Antibody mutations against a muconolactone isomerase domain-containing protein

The target was a muconolactone isomerase domain-containing protein from Actinomycetes: MRMMLRLQVPAEAGSQAMRAGRIGPLMQDLMKRVQPEAAYFHEQNGMRGASIVFDLESPALMPAIAEPLYQELGATVEFLPVMNMEDMQQALAEVQPDS

The starting antibody Fv, with its heavy chain (HC) and light chain (LC) each numbered sequentially, was: VH: QVQLVQSGAEVKKPGASVKVSCKASGYTVNRYWTEWVRQAPRQGLEWMGEIFPNFDLTRLNQKFKDRVTMTRDTSTSTVYMELSSLRSEDTAVYYCARNAPRLPMAYWGQGTLVTVSS VL: DIVMTQTPLSLSVTPGQPASISCRSSQSLLGSDGFTKLYWYLHKPGQPPQLLIYEVSNRLSGVPDRFSGSGSGTDFTLKISRVEAEDVGVYYCMQDVQPPDTFGGGTKVEIK

Predicted complex (target, then binder):
């Protein structure tokens, strides 16, 4: 299932992790775990964050993905199902089967 | 079906370079980490580094950092490992291997013998 | 670098008898995600290596249940309850908790 992981890191916790050199290794581990289709790094509301699109094979994998982010960064983590353009075209075809 | 097909055996002189290819089939190469591992004669397995083609993201073993380059060509579904300034100690079989979620080096190429001799 | 030490270096086993391979790491292999990053590979003659066991004790699909992995912390074991001719090869433990990924020195298993 195509999933977007959104994370935000509180400013102080993120600054502590940056000074400790922990951000790079944590992002490397995340990239290895989810093997994303796309990844964007941003700052929103004064907090470091990322938006990462990947294929979630089972909801049972969500805790292993999220837990290092909670414990190491104090991050807020959201998972949301998303569609790319092809997924969206498929969805529209199903609600308008005779088009 | 996942398959990694490597380039053929090579014979090189000391000081030369070698570039080994790893062509992926049955999957999108840019969506997975590819690892490079070698085995010298009568020796164990040695990790050389890894590439995530989608972002051209690499991590290299510091032992080889200045001599190894990993690249990709997503249009041909191929990753490459280039080792420069070859020495006789670099004589080995070189493998590429693809990760799967939680499964490091789950799928392996057939290996490429590189012989470095005077 | 994390040093992985395997014992014994070789095993000569009568068919149908058990085999046991030890792997020790120089530090804990527990990842930040709560999984222990210890893996077992088999390198059969004339084939590339193949993954057998992931995260200490989980068999890959298609791996016979006569293979079992165990351990924690820094001490790990691969057991083959009844060795068969197809089990011949060199077994390696491997860690990927931190780079560089490192392998044990290998354990050659032979049928006598």
């Amino acid at each position: 299932m195509r999933m977007m992981l959104r994370l935000q890191v509180p400013a102080e916790a993120g600054s502590q992790a940056m000074r400790a050199g922990r951000i790079g290794p944590l992002m490397q581990d995340l990239m290895k775990r989810v093997q994303p289709e796309a990844a964007y790094f941003h700052e929103q509301n004064g907090m470091r964050g990322a938006s990462i699109v990947f294929d979630l094979e089972s909801p049972a994998l969500m805790p292993a993905i999220a837990e290092p982010l909670y414990q190491e960064l104090g991050a807020t983590v959201e998972f949301l199902p998303v569609m790319n353009m092809e997924d969206m075209q498929q969805a529209l075809a199903e609600v308008q089967p005779d088009s | 079906q996942v398959q990694l097909v490597q380039s053929g055996a090579e014979v090189k002189k000391p000081g030369a370079s070698v570039k080994v290819s790893c062509k992926a089939s049955g999957y999108t190469v840019n969506r997975y980490w590819t690892e490079w591992v070698r085995q010298a004669p009568r020796q164990g397995l040695e990790w050389m580094g890894e590439i995530f083609p989608n972002f051209d993201l690499t991590r290299l073993n510091q032992k080889f950092k200045d001599r190894v380059t990993m690249t990709r060509d997503t249009s041909t579904s191929t990753v490459y490992m280039e080792l420069s300034s070859l020495r006789s100690e670099d004589t080995a079989v070189y493998y590429c291997a693809r990760n799967a979620p939680r499964l490091p080096m789950a799928y392996w190429g057939q290996g490429t013998l590189v012989t470095v001799s005077s | 670098d994390i040093v992985m030490t395997q014992t014994p270096l070789s095993l000569s086993v009568t068919p149908g008898q058990p085999a046991s391979i030890s792997c020790r790491s120089s530090q804990s292999l527990l990842g930040s995600d709560g999984f222990t990053k210890l893996y077992w590979y088999l390198h059969k003659p004339g084939q590339p290596p193949q993954l057998l066991i992931y995260e200490v004790s989980n068999r890959l699909s298609g791996v016979p249940d006569r293979f079992s992995g165990s351990g924690s912390g820094t001490d790990f074991t691969l057991k083959i309850s009844r060795v068969e001719a197809e089990d011949v090869g060199v077994y390696y433990c491997m860690q990927d908790v931190q780079p560089p990924d490192t392998f044990g020195g290998g354990t050659k298993v032979e049928i006598k």

All structures and binding effects here came from computation, not measurement.

The first variant combined HC N99T with LC G31Y, and its predicted binding was, in a word, better. In CDR-H3, asparagine had only grazed target K32, whereas threonine made a backbone hydrogen bond to target Q35. In CDR-L1, glycine had made no lasting contact, while tyrosine hydrogen-bonded to target D29 and lay against it and target P68. LC D96 also gained a salt bridge to target K32. Either mutation could have driven the gain, and both entered the baseline, the best design so far.

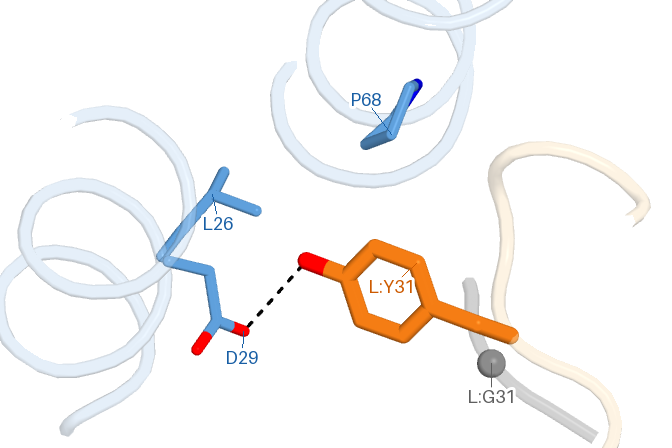
LC G31Y is shown with target L26, D29 and P68, with the old residue gray, the new one orange and the target's residues blue. These views use one predicted model apiece and draw its polar contacts as dashes; the discussion ignores those that don't recur across predictions.

Relative to the baseline, HC E50Y/A100S made the antibody a poorer predicted binder. Tyrosine at HC 50, in CDR-H2, still touched target K32 but could not replace the glutamate's salt bridge, and HC R59 lost its bridge to target D29. HC 100 stayed at the fringe of target Q35. Lost charge pairing was the likelier cause, and neither mutation was kept.

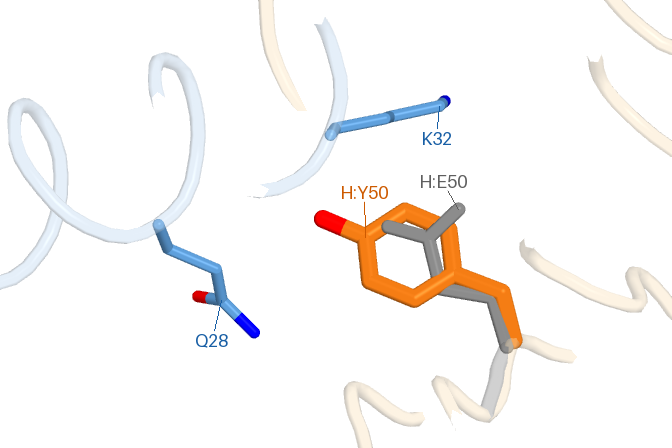
HC E50Y is shown with target Q28 and K32.

Per the model, LC Y31R probably impaired recognition of the target. Arginine formed a salt bridge with target D29 but gave up the ring's close fit against target D29 and P68. That fit appeared to be worth more than a complementary charge, and tyrosine stayed.

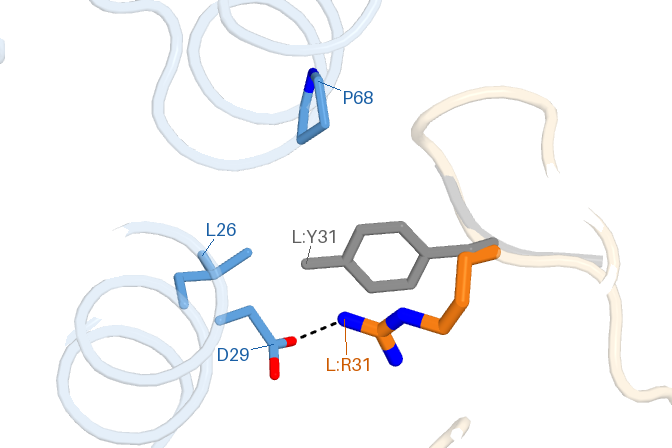
LC Y31R is shown with target L26, D29 and P68.

Carrying LC D33M, the antibody was predicted to bind worse than the baseline. This CDR-L1 aspartate had paired with target R33 and rested against target A64 and P68. Methionine lay against target P63 and E67 instead, and LC D96 lost its bridge to target K32. The longer, uncharged side chain seemed to shift the light chain's seating, and it was dropped.

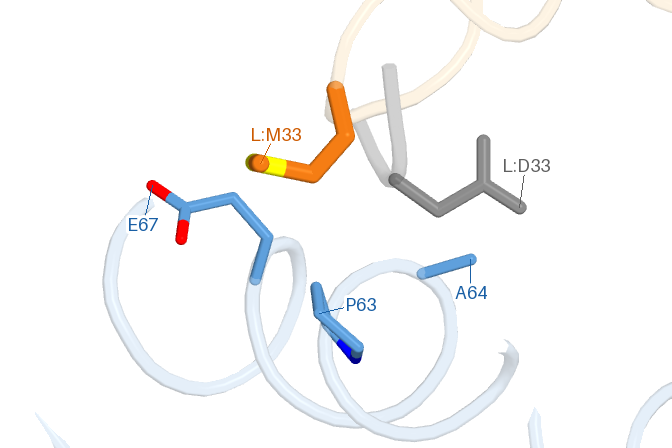
LC D33M is shown with target P63, A64 and E67, with the old binder laid onto the new pose.

HC Y32L/R59T rendered the modelled antibody less sticky toward the target. HC 32, in CDR-H1, hardly reached target Q35 with either side chain. At HC 59, in CDR-H2, threonine hydrogen-bonded to target Q28 and removed a positive charge near target K32, but sacrificed the salt bridge to target D29. HC W33 also lost its hydrogen bond to the target M31 backbone. These losses may have outweighed the relief from repulsion, and the baseline stood.

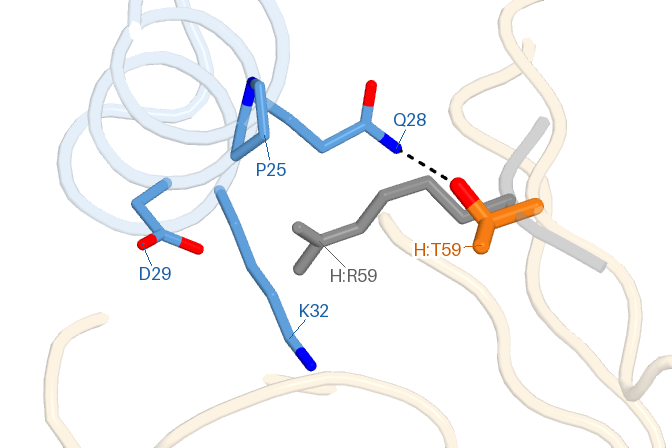
HC R59T is shown with target P25, Q28, D29 and K32.

HC Y32S with LC K37Y helped predicted binding. The CDR-L1 lysine had held a positive charge close to target R33, whereas tyrosine lay against that arginine and hydrogen-bonded to it. HC 32 remained peripheral. Elsewhere, HC R31 gained a salt bridge to target E37 while approaching target R2, and LC D101 lost its bridge to target K32. Replacing repulsion with a favorable contact was a plausible explanation, though LC K37Y was not tested alone. Both mutations were carried forward.

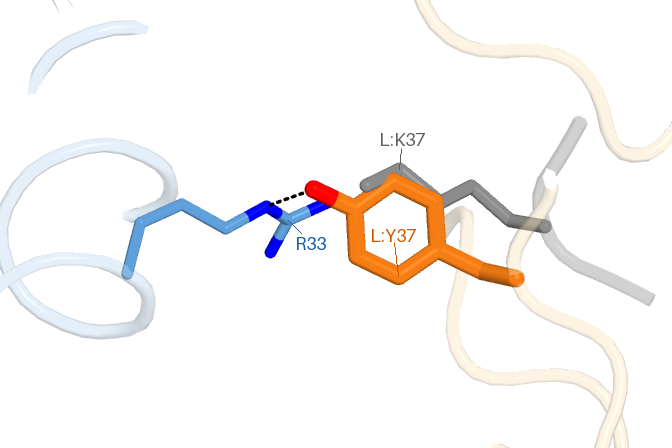
LC K37Y is shown with target R33.

The prediction for HC E35W/N54Y was, in short, far worse. HC E35 had formed a salt bridge with target K32, which tryptophan merely brushed. HC N54 had hydrogen-bonded to the backbone of target P36 and E37, where a loop enters a strand, and tyrosine made almost no contact there. Both rings probably fitted poorly where smaller polar groups had served, but their shares of the damage could not be separated. Neither was kept.

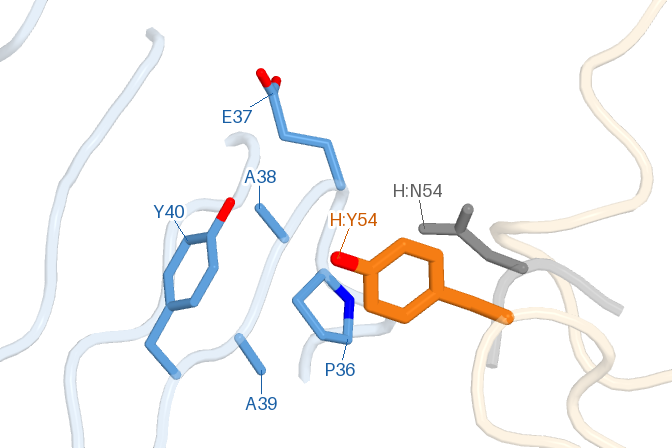
HC N54Y is shown with target P36, E37, A38, A39 and Y40.

Compared with the baseline, HC W33Y made the antibody a better predicted binder. This CDR-H1 ring still nestled against target M31, K32 and Q35, but its hydrogen bond moved from the backbone of target M31 to that of K32. LC D101 regained its bridge to target K32, and HC R102 reached target L61. The smaller ring may have let the surrounding loops settle more favorably, and it joined the baseline.

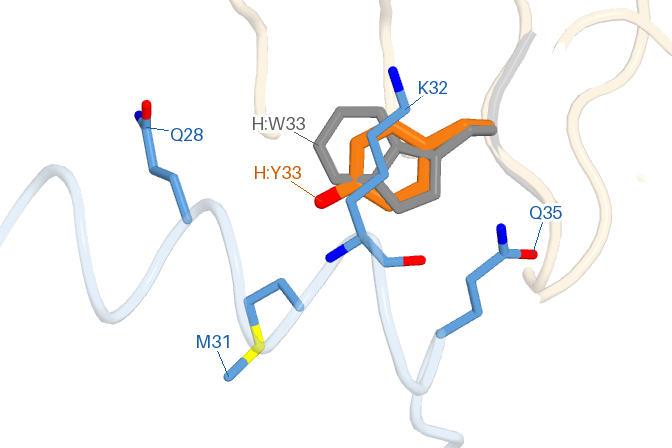
HC W33Y is shown with target Q28, M31, K32 and Q35.

According to the model, HC N54R probably left recognition intact. Arginine kept the hydrogen bond to the target E37 backbone but not to P36. The bond from HC Y33 to target K32 and the bridge from LC D33 to target R33 also disappeared. The contacts did not explain why these losses cost so little. Asparagine was retained.

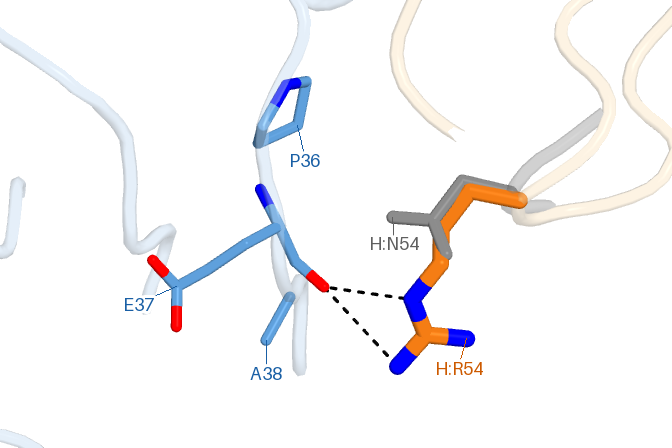
HC N54R is shown with target P36, E37 and A38.

With HC F55N and LC F35K, the antibody was expected to bind far worse than the baseline. HC F55, in CDR-H2, had covered a nonpolar patch of target M31, P36, A38 and A39, while LC F35, in CDR-L1, had touched target A64. The variant could not be placed reliably on the target, so its contacts were unknown. Loss of hydrophobic contact was a reasonable inference, and both phenylalanines stayed.

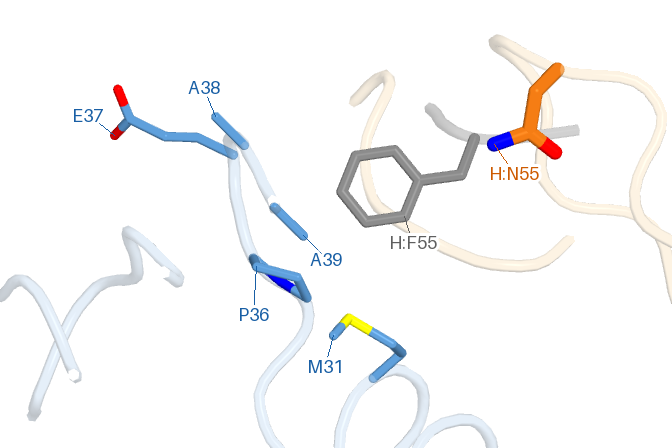
HC F55N is shown with target M31, P36, E37, A38 and A39.

In the calculation, HC S32Y/F52Y rendered the antibody stickier toward the target. The restored tyrosine at HC 32 only skimmed target Q35, as serine had. At HC 52, in CDR-H2, tyrosine preserved the ring's contact with target Q35 and P36 and added hydrogen bonds to their backbone. This suggested that the new hydroxyl suited the target loop, although no variant isolated its effect. Both mutations entered the baseline.

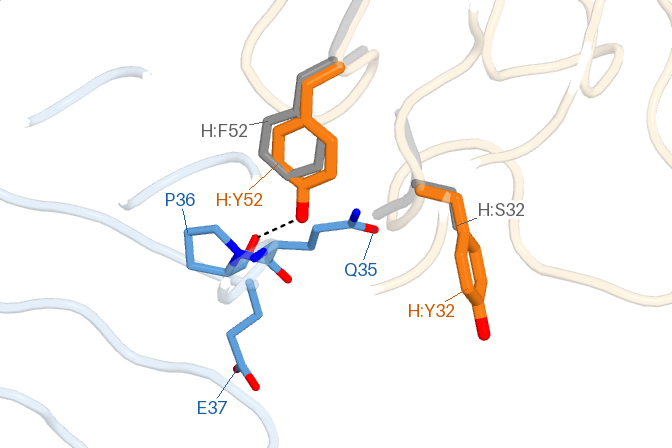
HC S32Y/F52Y is shown with target Q35, P36 and E37.

HC Y52N with LC Y31G severely hindered predicted binding. Neither replacement held a stable contact, so HC 52 let go of target Q35 and P36, and LC 31 of target D29, R33 and P68. HC Y33 and LC Y37 also lost their hydrogen bonds to the target. Removing a ring from each chain probably loosened the wider interface, and the variant was discarded.

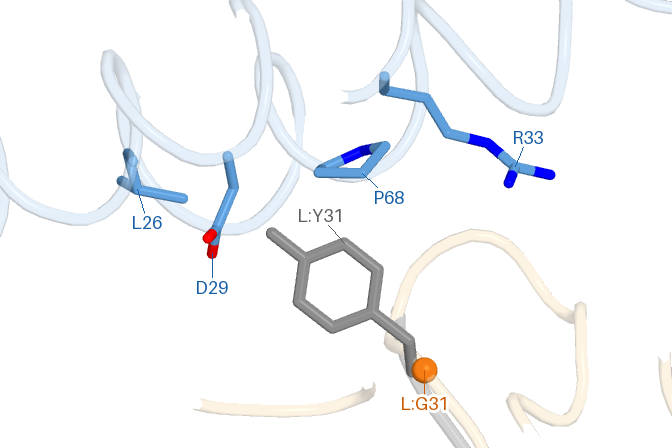
LC Y31G is shown with target L26, D29, R33 and P68.

In a word, the computed effect of HC R102Y was neutral. Both side chains at this CDR-H3 position leaned on target L61, and tyrosine also touched target R33 without evident benefit. The positive charge therefore seemed dispensable, but arginine remained in the baseline.

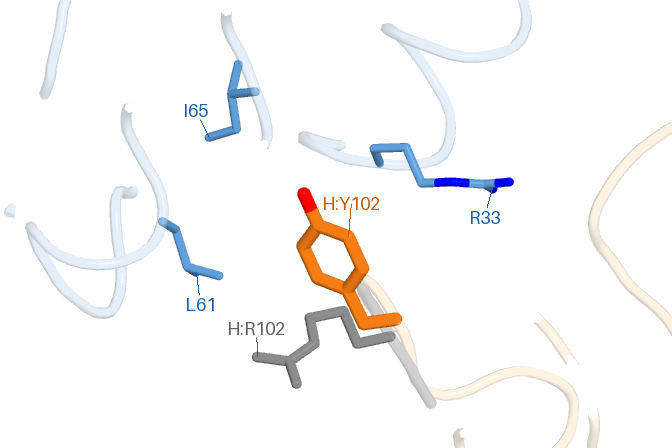
HC R102Y is shown with target R33, L61 and I65.

Relative to the baseline, HC Y52L made a poorer predicted binder. Leucine lost both the ring contact and the backbone hydrogen bonds at target Q35 and P36, and only grazed target M31. Nearby HC N54 also lost its bond to target P36. Hydrophobicity alone appeared insufficient for this loop, and tyrosine was kept.

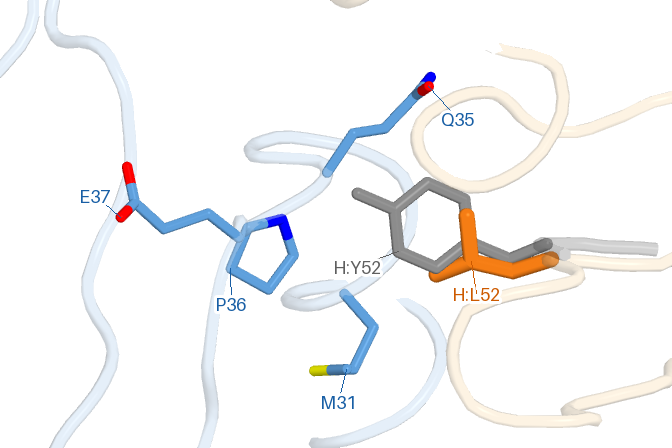
HC Y52L is shown with target M31, Q35, P36 and E37.

Per the model, HC F55I probably weakened recognition. Isoleucine still met target M31, A38 and A39 but no longer reached target P36 and E37. A branched side chain seemed unable to span the patch as the flat ring had, and phenylalanine stayed.

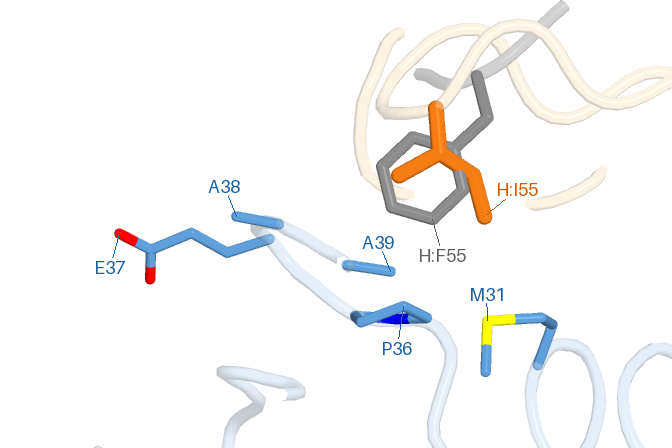
HC F55I is shown with target M31, P36, E37, A38 and A39.

Carrying HC T99N and LC D33N, the antibody bound worse than the baseline in the prediction. The reversion at HC 99 removed its backbone hydrogen bond to target Q35. LC N33 stayed against target A64 and P68 and added a bond to the A64 backbone, but LC Y31 no longer pressed against target D29, nor LC S32 against target P68. Either mutation could have been responsible, and neither was kept.

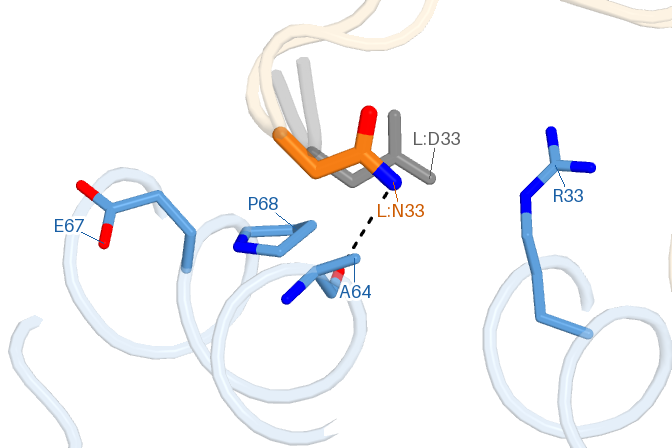
LC D33N is shown with target R33, A64, E67 and P68.

The best design overall carried HC W33Y/F52Y/N99T and LC G31Y/K37Y, with HC 32 back at its original tyrosine. It was predicted to bind far better than the start, and its interface was modelled with confidence.

Its sequence was: VH: QVQLVQSGAEVKKPGASVKVSCKASGYTVNRYYTEWVRQAPRQGLEWMGEIYPNFDLTRLNQKFKDRVTMTRDTSTSTVYMELSSLRSEDTAVYYCARTAPRLPMAYWGQGTLVTVSS VL: DIVMTQTPLSLSVTPGQPASISCRSSQSLLYSDGFTYLYWYLHKPGQPPQLLIYEVSNRLSGVPDRFSGSGSGTDFTLKISRVEAEDVGVYYCMQDVQPPDTFGGGTKVEIK

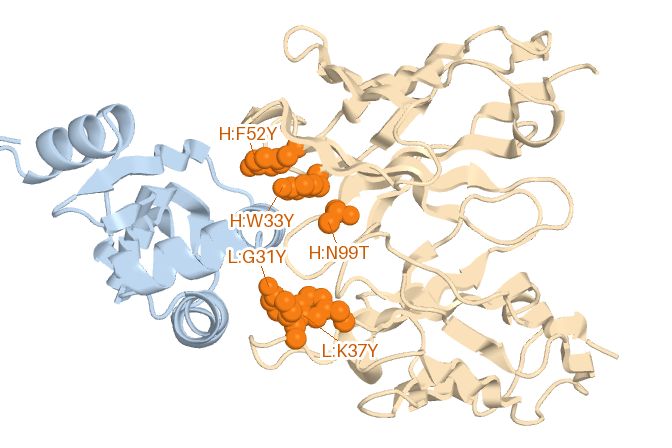
The whole final complex is shown with the target pale blue, the binder pale orange and the side chains that differ from the start as orange spheres.

Overall, the predictions favored acidic side chains around target K32, supplied by HC E35 and E50 and LC D96 and D101, together with well-placed aromatic rings. Tyrosine suited sites offering both a surface and a hydrogen-bond partner: HC 33 at target M31, K32 and Q35, HC 52 along target Q35 and P36, LC 31 between target D29 and P68, and LC 37 beside target R33. The nonpolar patch of target M31, P36, A38 and A39 preferred phenylalanine to isoleucine at HC 55, and aspartate fared better than methionine at LC 33. Support for HC E35, E50, R59 and T99 and for LC F35 and Y37 came only from paired mutations, so it was less certain. HC 54 tolerated arginine, and HC 102 tolerated tyrosine.

The predictions disfavored replacing the contacting rings with aliphatic, small or charged residues, and suggested keeping positive charge away from target R33. They did not favor rings everywhere, however: both variants that put one in place of a glutamate paired with target K32 lost ground.